# Exploring nanobody substitutions against a CAP domain-containing protein

The target is a CAP domain-containing protein from Actinomycetes.

Target sequence: MAELVNHARAEAGCPALRIDERLANAAQRHSADMAERNYFSHTSPDGASFVDRARAAGYPRPGGENIAKGQRSAEQVMESWMQSSGHRANILNCRFTALGMGLDTRGWVWTQVFGR

Starting nanobody, numbered sequentially rather than by an antibody scheme: QVQLVESGGGSVQAGGSLRLSCAASGRTSSLLSMAWFRQAPGKERENVAVIDLEDGDTYYAESVKGRFTISRDNAKNTVYLQMNSLKPEDTAVYYCAASDRVFPGPPPADEFDYWGQGTQVTVSS

The predicted pose of the binder on its target:
Amino acid sequence: MAELVNHARAEAGCPALRIDERLANAAQRHSADMAERNYFSHTSPDGASFVDRARAAGYPRPGGENIAKGQRSAEQVMESWMQSSGHRANILNCRFTALGMGLDTRGWVWTQVFGR
Amino acid sequence: QVQLVESGGGSVQAGGSLRLSCAASGRTSSLLSMAWFRQAPGKERENVAVIDLEDGDTYYAESVKGRFTISRDNAKNTVYLQMNSLKPEDTAVYYCAASDRVFPGPPPADEFDYWGQGTQVTVSS
Repeated sequence: MAELVNHARAEAGCPALRIDERLANAAQRHSADMAERNYFSHTSPDGASFVDRARAAGYPRPGGENIAKGQRSAEQVMESWMQSSGHRANILNCRFTALGMGLDTRGWVWTQVFGR
Repeated sequence: QVQLVESGGGSVQAGGSLRLSCAASGRTSSLLSMAWFRQAPGKERENVAVIDLEDGDTYYAESVKGRFTISRDNAKNTVYLQMNSLKPEDTAVYYCAASDRVFPGPPPADEFDYWGQGTQVTVSS
């Protein structure tokens, strides 16, 4: 996943993202929560946003989030996100420096969180 | 829930100035960006200015660069739009908007989740 994202960013003239473990933890927990509580949303049933989740994981400056459901490979997810203007805007946001990924296969729920 | 309340609109002669305020209340801690949009009669709502609430970075529509300044007071959860050298074409309803995202430039209206009621600005020649 990170290689696909950083390839697209290089073509757009953006700096490469580094993998951040704190963002990855936040992303993984959101994917698991969506699968466990059977919802698909940037906002958890408790009202928490991706900003709240990333900060709780110790990352101070989150900037964006993409989610997807049903794709079975990183290539499929990336293709879907790049075809959507909102998702693509996050991937190609040159202000971001960090990335975390999460996946829960109980519903194939993908979460991608970006940081500054 | 986030609530946004604009104030400071009114009528002014061309060349004059106005300062708009937007106070945010509710669950404001997750907000990362605030913006001003405007909508003139018969036109689509357009971005005027955006501010990153943490970095203070700003972006402006080309039509207002050098004349308008967006600023913030995080202690008051308030964003301002200082509008100088006003022209009749600046006449519009001005809307405050907020988002939990960071934008690389002026975003379209559909990228914002929270909106104020709008305040009328009228510039007469």

All structures and effects described here come from computational prediction of the interface, and none has been measured.

## Candidate 1: D52Y and D100E

What happens when the binder takes D52Y in CDR2 and D100E in CDR3?

Prediction: The pair is computed to be highly unfavorable. Binder Asp52 originally forms salt bridges with target Arg95 and Arg116, while Asp100 rests against target Phe50. The candidate has no reliable pose. Losing the charge at position 52 may matter, but neither substitution is isolated.

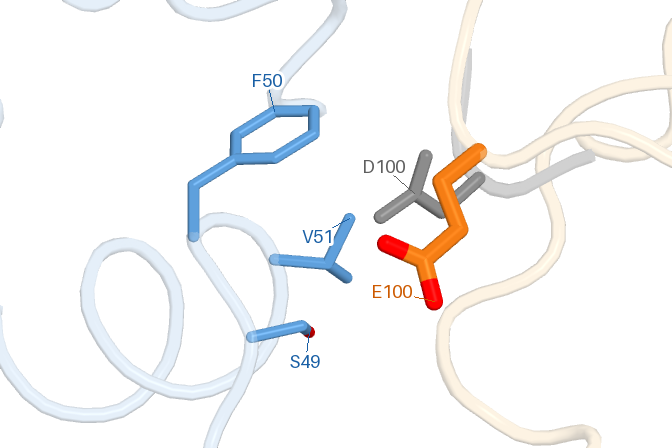
D100E near target Ser49, Phe50 and Val51, with the old side chain gray, the new one orange and target residues blue. Only one of the repeated predictions is pictured each time, with dashes for its possible hydrogen bonds; a bond that most other predictions lack is treated as absent in the text.

## Candidate 2: L32K and R101G

How does L32K in CDR1 fare alongside R101G in CDR3?

Prediction: This is a much poorer predicted binder. It gives up Leu32, which touches target Val51 and Gly63, and Arg101, which hydrogen-bonds to target Asn90. Lysine brings charge to a nonpolar contact and glycine removes a side chain, but the resulting placement is too uncertain to interpret.

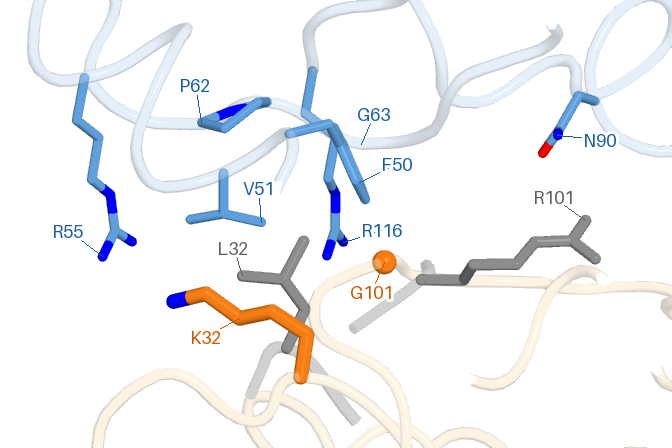
L32K and R101G, with target residues including Val51, Gly63 and Asn90.

## Candidate 3: R27G and Y59D

What follows from R27G in CDR1 and Y59D in CDR2?

Prediction: The modelled interface deteriorates sharply, leaving no dependable pose. Glycine cannot reproduce Arg27's salt bridge to target Asp52 or its hydrogen bond to the target's Gly47 backbone. Binder Tyr59 only grazes target Arg95, though its replacement could also contribute.

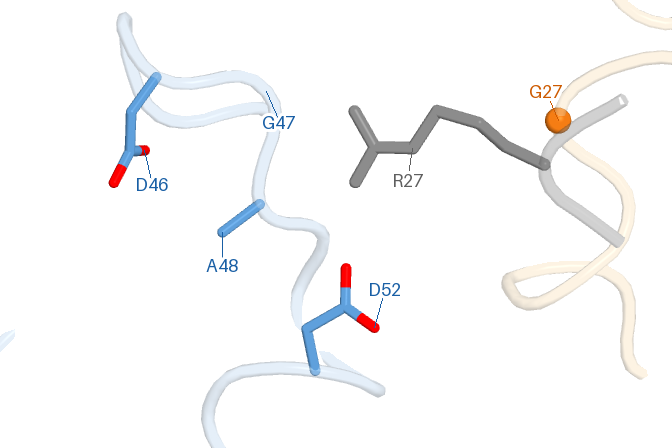
R27G beside target Asp46, Gly47, Ala48 and Asp52.

## Candidate 4: D100V

What does the nonpolar substitution D100V do in CDR3?

Prediction: It is expected to hurt greatly. Valine might seem a natural partner for target Phe50, which Asp100 contacts, yet the binder can no longer be placed with confidence. Aspartate's charge or shape may support the loop's conformation.

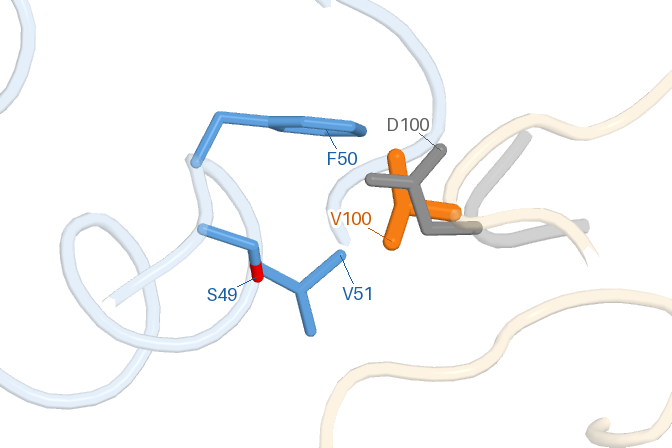
D100V next to target Ser49, Phe50 and Val51.

## Candidate 5: D100S and F103Y

How does CDR3 respond to two hydroxyl-bearing residues, from D100S and F103Y?

Prediction: Together they are predicted to be severely damaging. Beforehand, Asp100 meets target Phe50 and the Phe103 backbone hydrogen-bonds to target Arg95; afterward, the pose is uncertain. This fits a preference for aspartate at position 100, without clearing the tyrosine of blame.

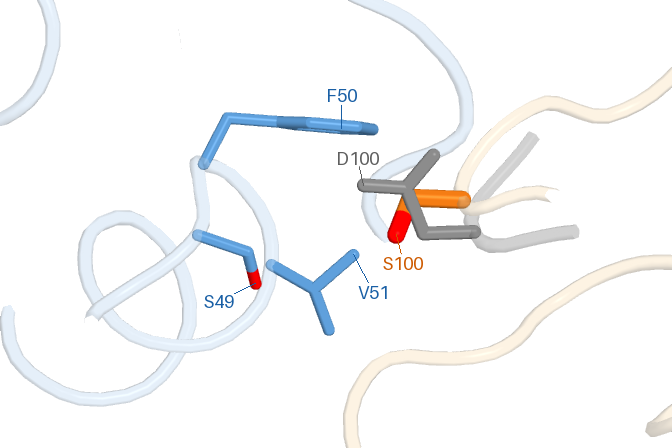
D100S with target Ser49, Phe50 and Val51.

## Candidate 6: P104N

What if P104N replaces a rigid CDR3 proline?

Prediction: The modelled interface improves greatly. Pro104 lies against target Asn93, whereas Asn104 reaches both Asn93 and Arg95. A polar residue with a freer backbone may fit this polar target loop more closely. This becomes the best design so far.

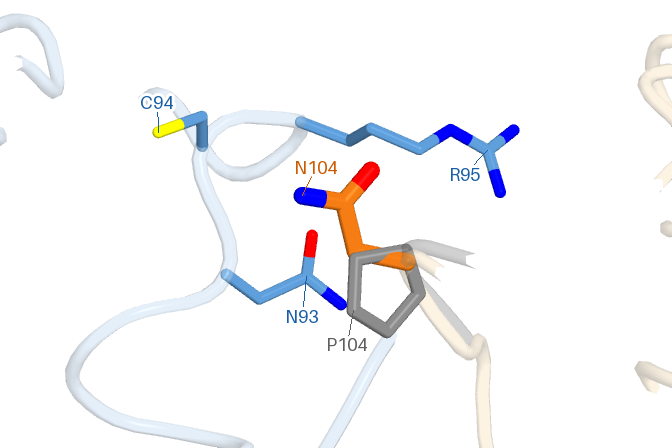
P104N beside target Asn93, Cys94 and Arg95.

## Candidate 7: S29R

With Asn104 in place, what does S29R do in CDR1?

Prediction: It is predicted to be tolerated, with essentially no change. Serine and arginine both hydrogen-bond to target Arg55 through their backbone, which may explain the indifference. Ser29 stays.

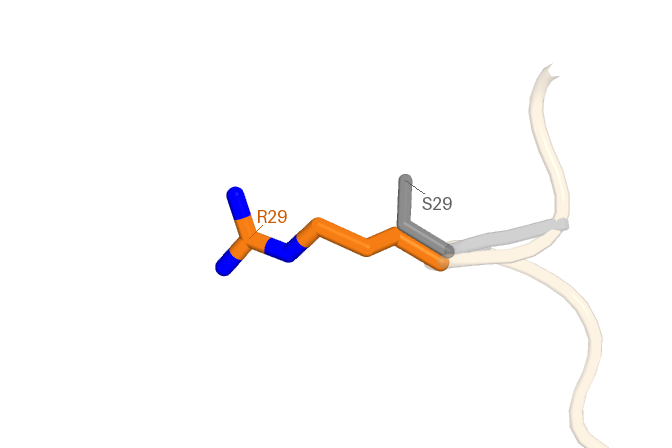
S29R, with no target residue close enough to draw.

## Candidate 8: D110E and E111D

Does exchanging two CDR3 acids, through D110E and E111D, matter?

Prediction: The exchange is computed to be favorable. Asp110 has no steady target contact, while Glu110 brushes target Ser85. Position 111 skims target Gly86 either way, and binder Leu32 loses contact with target Gly63. These marginal changes do not explain the gain. Both substitutions are carried forward.

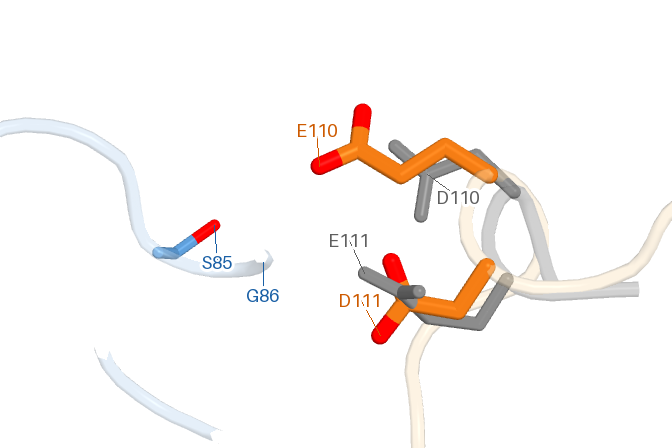
D110E and E111D near target Ser85 and Gly86.

## Candidate 9: L32Y and F103A

What comes of adding a ring to CDR1 with L32Y and removing one from CDR3 with F103A?

Prediction: The result is a far poorer predicted binder, with no trustworthy pose. Tyrosine may crowd the place where Leu32 meets target Val51. Alanine could in principle keep Phe103's backbone bond to target Arg95, but might alter the loop. The two effects cannot be separated.

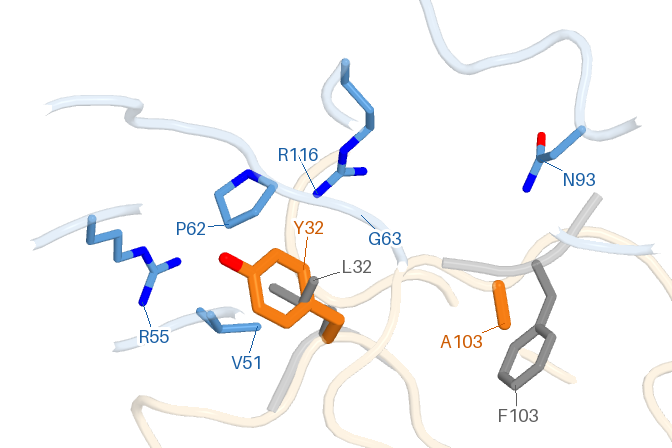
L32Y and F103A laid onto the earlier design's pose, with target residues including Val51, Arg55 and Asn93.

## Candidate 10: D55L and V102M

How do D55L in CDR2 and V102M in CDR3 work together?

Prediction: They are expected to hurt badly. Asp55 pairs with target Arg61, Arg95 and Arg116. Val102 nestles among target Gly63, Arg95, Phe96 and Arg116, its backbone hydrogen-bonding to Gly63 and Asn93. No convincing arrangement emerges for the candidate, perhaps because of lost charge, methionine's length, or both.

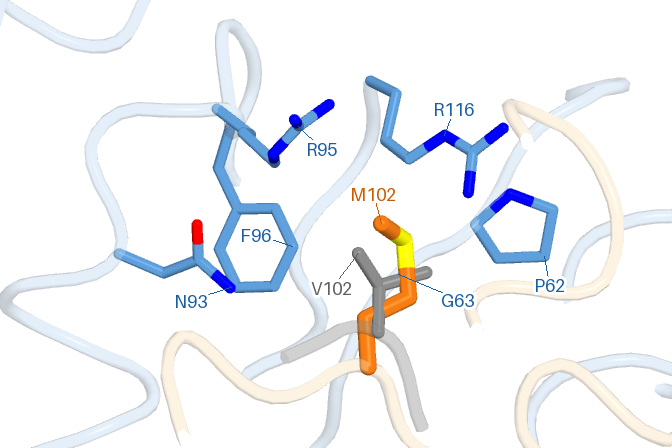
V102M among target residues including Gly63, Arg95, Phe96 and Arg116.

## Candidate 11: L32E

What happens when L32E puts an acid into CDR1?

Prediction: The modelled interface deteriorates. Glu32 trades leucine's contact with target Val51 for salt bridges to target Arg55 and Arg116, and binder Tyr59 gains a hydrogen bond to target Arg95. However, binder Glu54 loses its bridge to Arg55, while Val102 and Asn104 lose packing against target Arg95 and Asn93, respectively. The new bridges apparently cost more than they return.

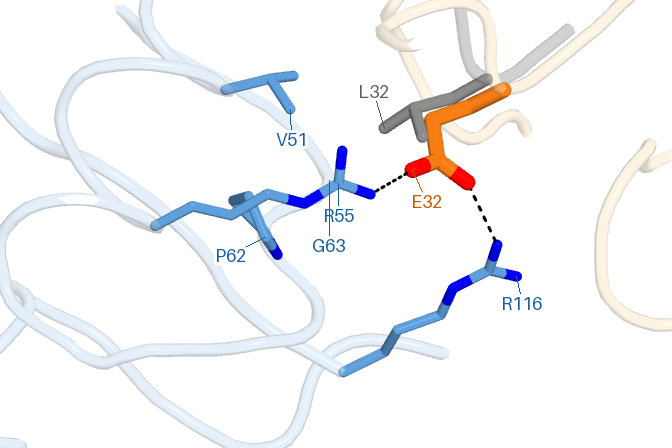
L32E with target residues including Val51, Arg55 and Arg116.

## Candidate 12: S29R

How does S29R behave now that the binder carries Glu110 and Asp111?

Prediction: Its computed effect is again about neutral. The backbone hydrogen bond to target Arg55 persists, and the longer side chain adds no contact. Serine is retained.

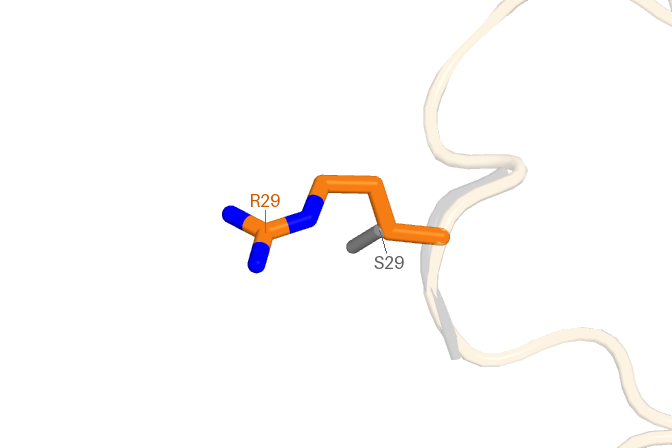
S29R, with no target residue within drawing range.

## Candidate 13: P106L

What does P106L, at another CDR3 proline, bring?

Prediction: It is predicted to be advantageous. Neither residue contacts the target steadily, and the binder loses both Arg27's salt bridge to target Asp52 and Asn104's contact with target Asn93. The contacts therefore leave the gain unexplained, although altered loop flexibility is possible. Leu106 joins the best design so far.

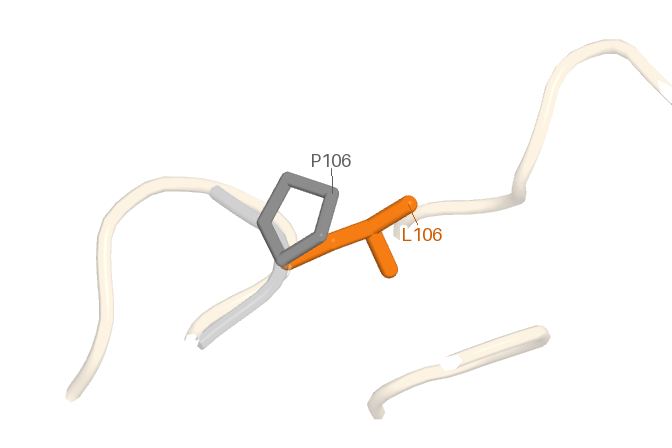
P106L, with no target residue near enough to show.

## Candidate 14: R101L

How does CDR3 fare when R101L swaps a charged side chain for a nonpolar one?

Prediction: The swap is computed to be strongly unfavorable. Arg101 hydrogen-bonds to target Asn90 and the Gly86 backbone. Leucine instead lies against target Phe50 and Gly64, and binder Arg27 regains its salt bridge. These contacts seem a poor replacement for the hydrogen bonds.

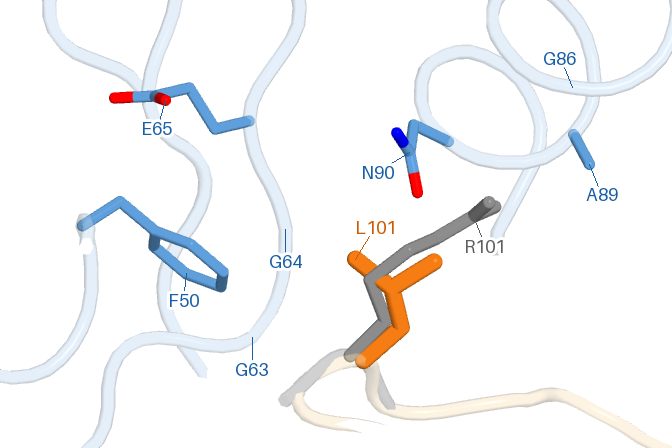
R101L with target residues including Phe50, Gly64, Gly86 and Asn90.

## Candidate 15: F103W

What is the effect of enlarging a CDR3 aromatic residue with F103W?

Prediction: Tryptophan is expected to hurt considerably. The backbone bond to target Arg95 survives, and binder Leu32 even regains contact with target Gly63. The contacts offer no explanation, though the larger ring may be awkward for the loop.

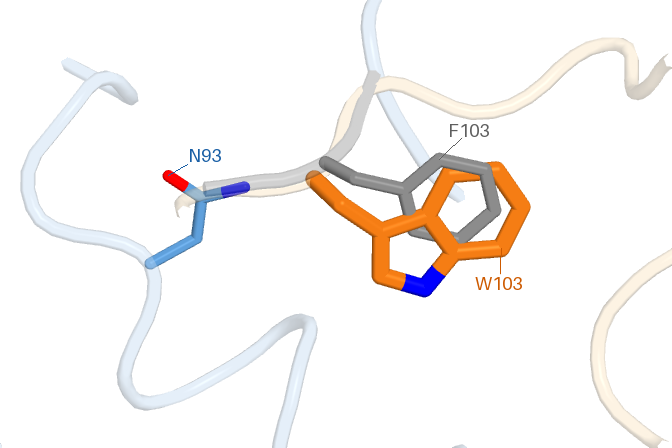
F103W beside target Asn93.

## Candidate 16: S30A and E54Y

What results from combining S30A in CDR1 with E54Y in CDR2?

Prediction: The combination is predicted to be very damaging. Ala30 keeps serine's contact with target Val51, but Tyr54 merely leans on target Arg61, where glutamate bridges Arg55, Arg61 and Arg116. Binder Arg101 loses its bond to target Gly86 and Val102 its contact with target Arg95, although Arg27's salt bridge returns. Lost charge is a plausible cause, but is not tested alone.

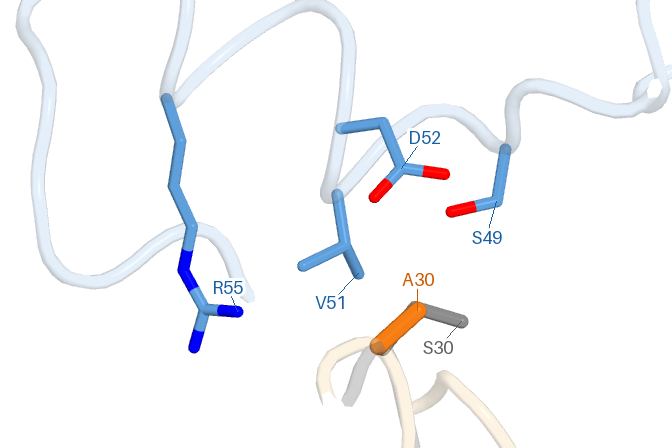
S30A near target Ser49, Val51, Asp52 and Arg55.

## Candidate 17: N104P

With Leu106 present, what does restoring proline through N104P do?

Prediction: The modelled interface deteriorates markedly. Position 104 shifts its contact from target Arg95 to Asn93, and binder Arg27 recovers its salt bridge to target Asp52. Asparagine's reach toward Arg95, or its backbone freedom, still appears valuable, so Asn104 stays.

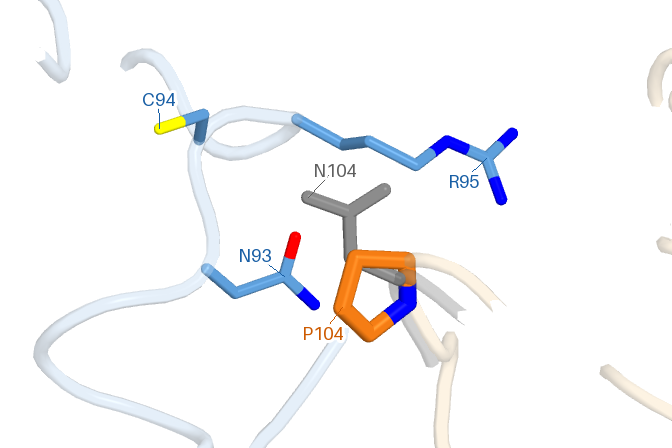
N104P beside target Asn93, Cys94 and Arg95.

## The design carried forward

The best design overall is candidate 13, combining P104N, P106L, D110E and E111D. It is a far better predicted binder than the starting nanobody, with a confidently modelled interface.

Final sequence: QVQLVESGGGSVQAGGSLRLSCAASGRTSSLLSMAWFRQAPGKERENVAVIDLEDGDTYYAESVKGRFTISRDNAKNTVYLQMNSLKPEDTAVYYCAASDRVFNGLPPAEDFDYWGQGTQVTVSS

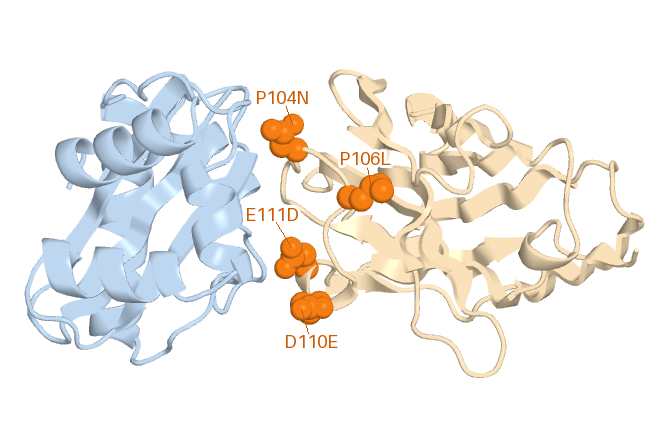
The final complex, with the target pale blue, the binder pale orange and the side chains that differ from the start as orange spheres.

## What this target wants from a binder

The predictions favor an acidic CDR2, with binder Asp52, Glu54, Asp55 and Asp57 facing the target's cluster of Arg55, Arg61, Arg95 and Arg116. The case for keeping these acids rests on contacts and paired substitutions. In CDR1, leucine is preferred to a further acid at position 32, beside target Val51, while position 29 accepts serine or arginine.

In CDR3, single substitutions support aspartate at 100 against target Phe50, hydrogen-bonding arginine at 101, phenylalanine over tryptophan at 103, and asparagine at 104 against target Arg95. Compact Val102 supplies packing and backbone hydrogen bonds. Leu106 and the Glu110–Asp111 pair are favored despite little or no target contact.

The predictions argue against valine at 100, leucine at 101 and proline at 104, and against assuming that a new salt bridge or nonpolar contact makes up for the interactions it displaces.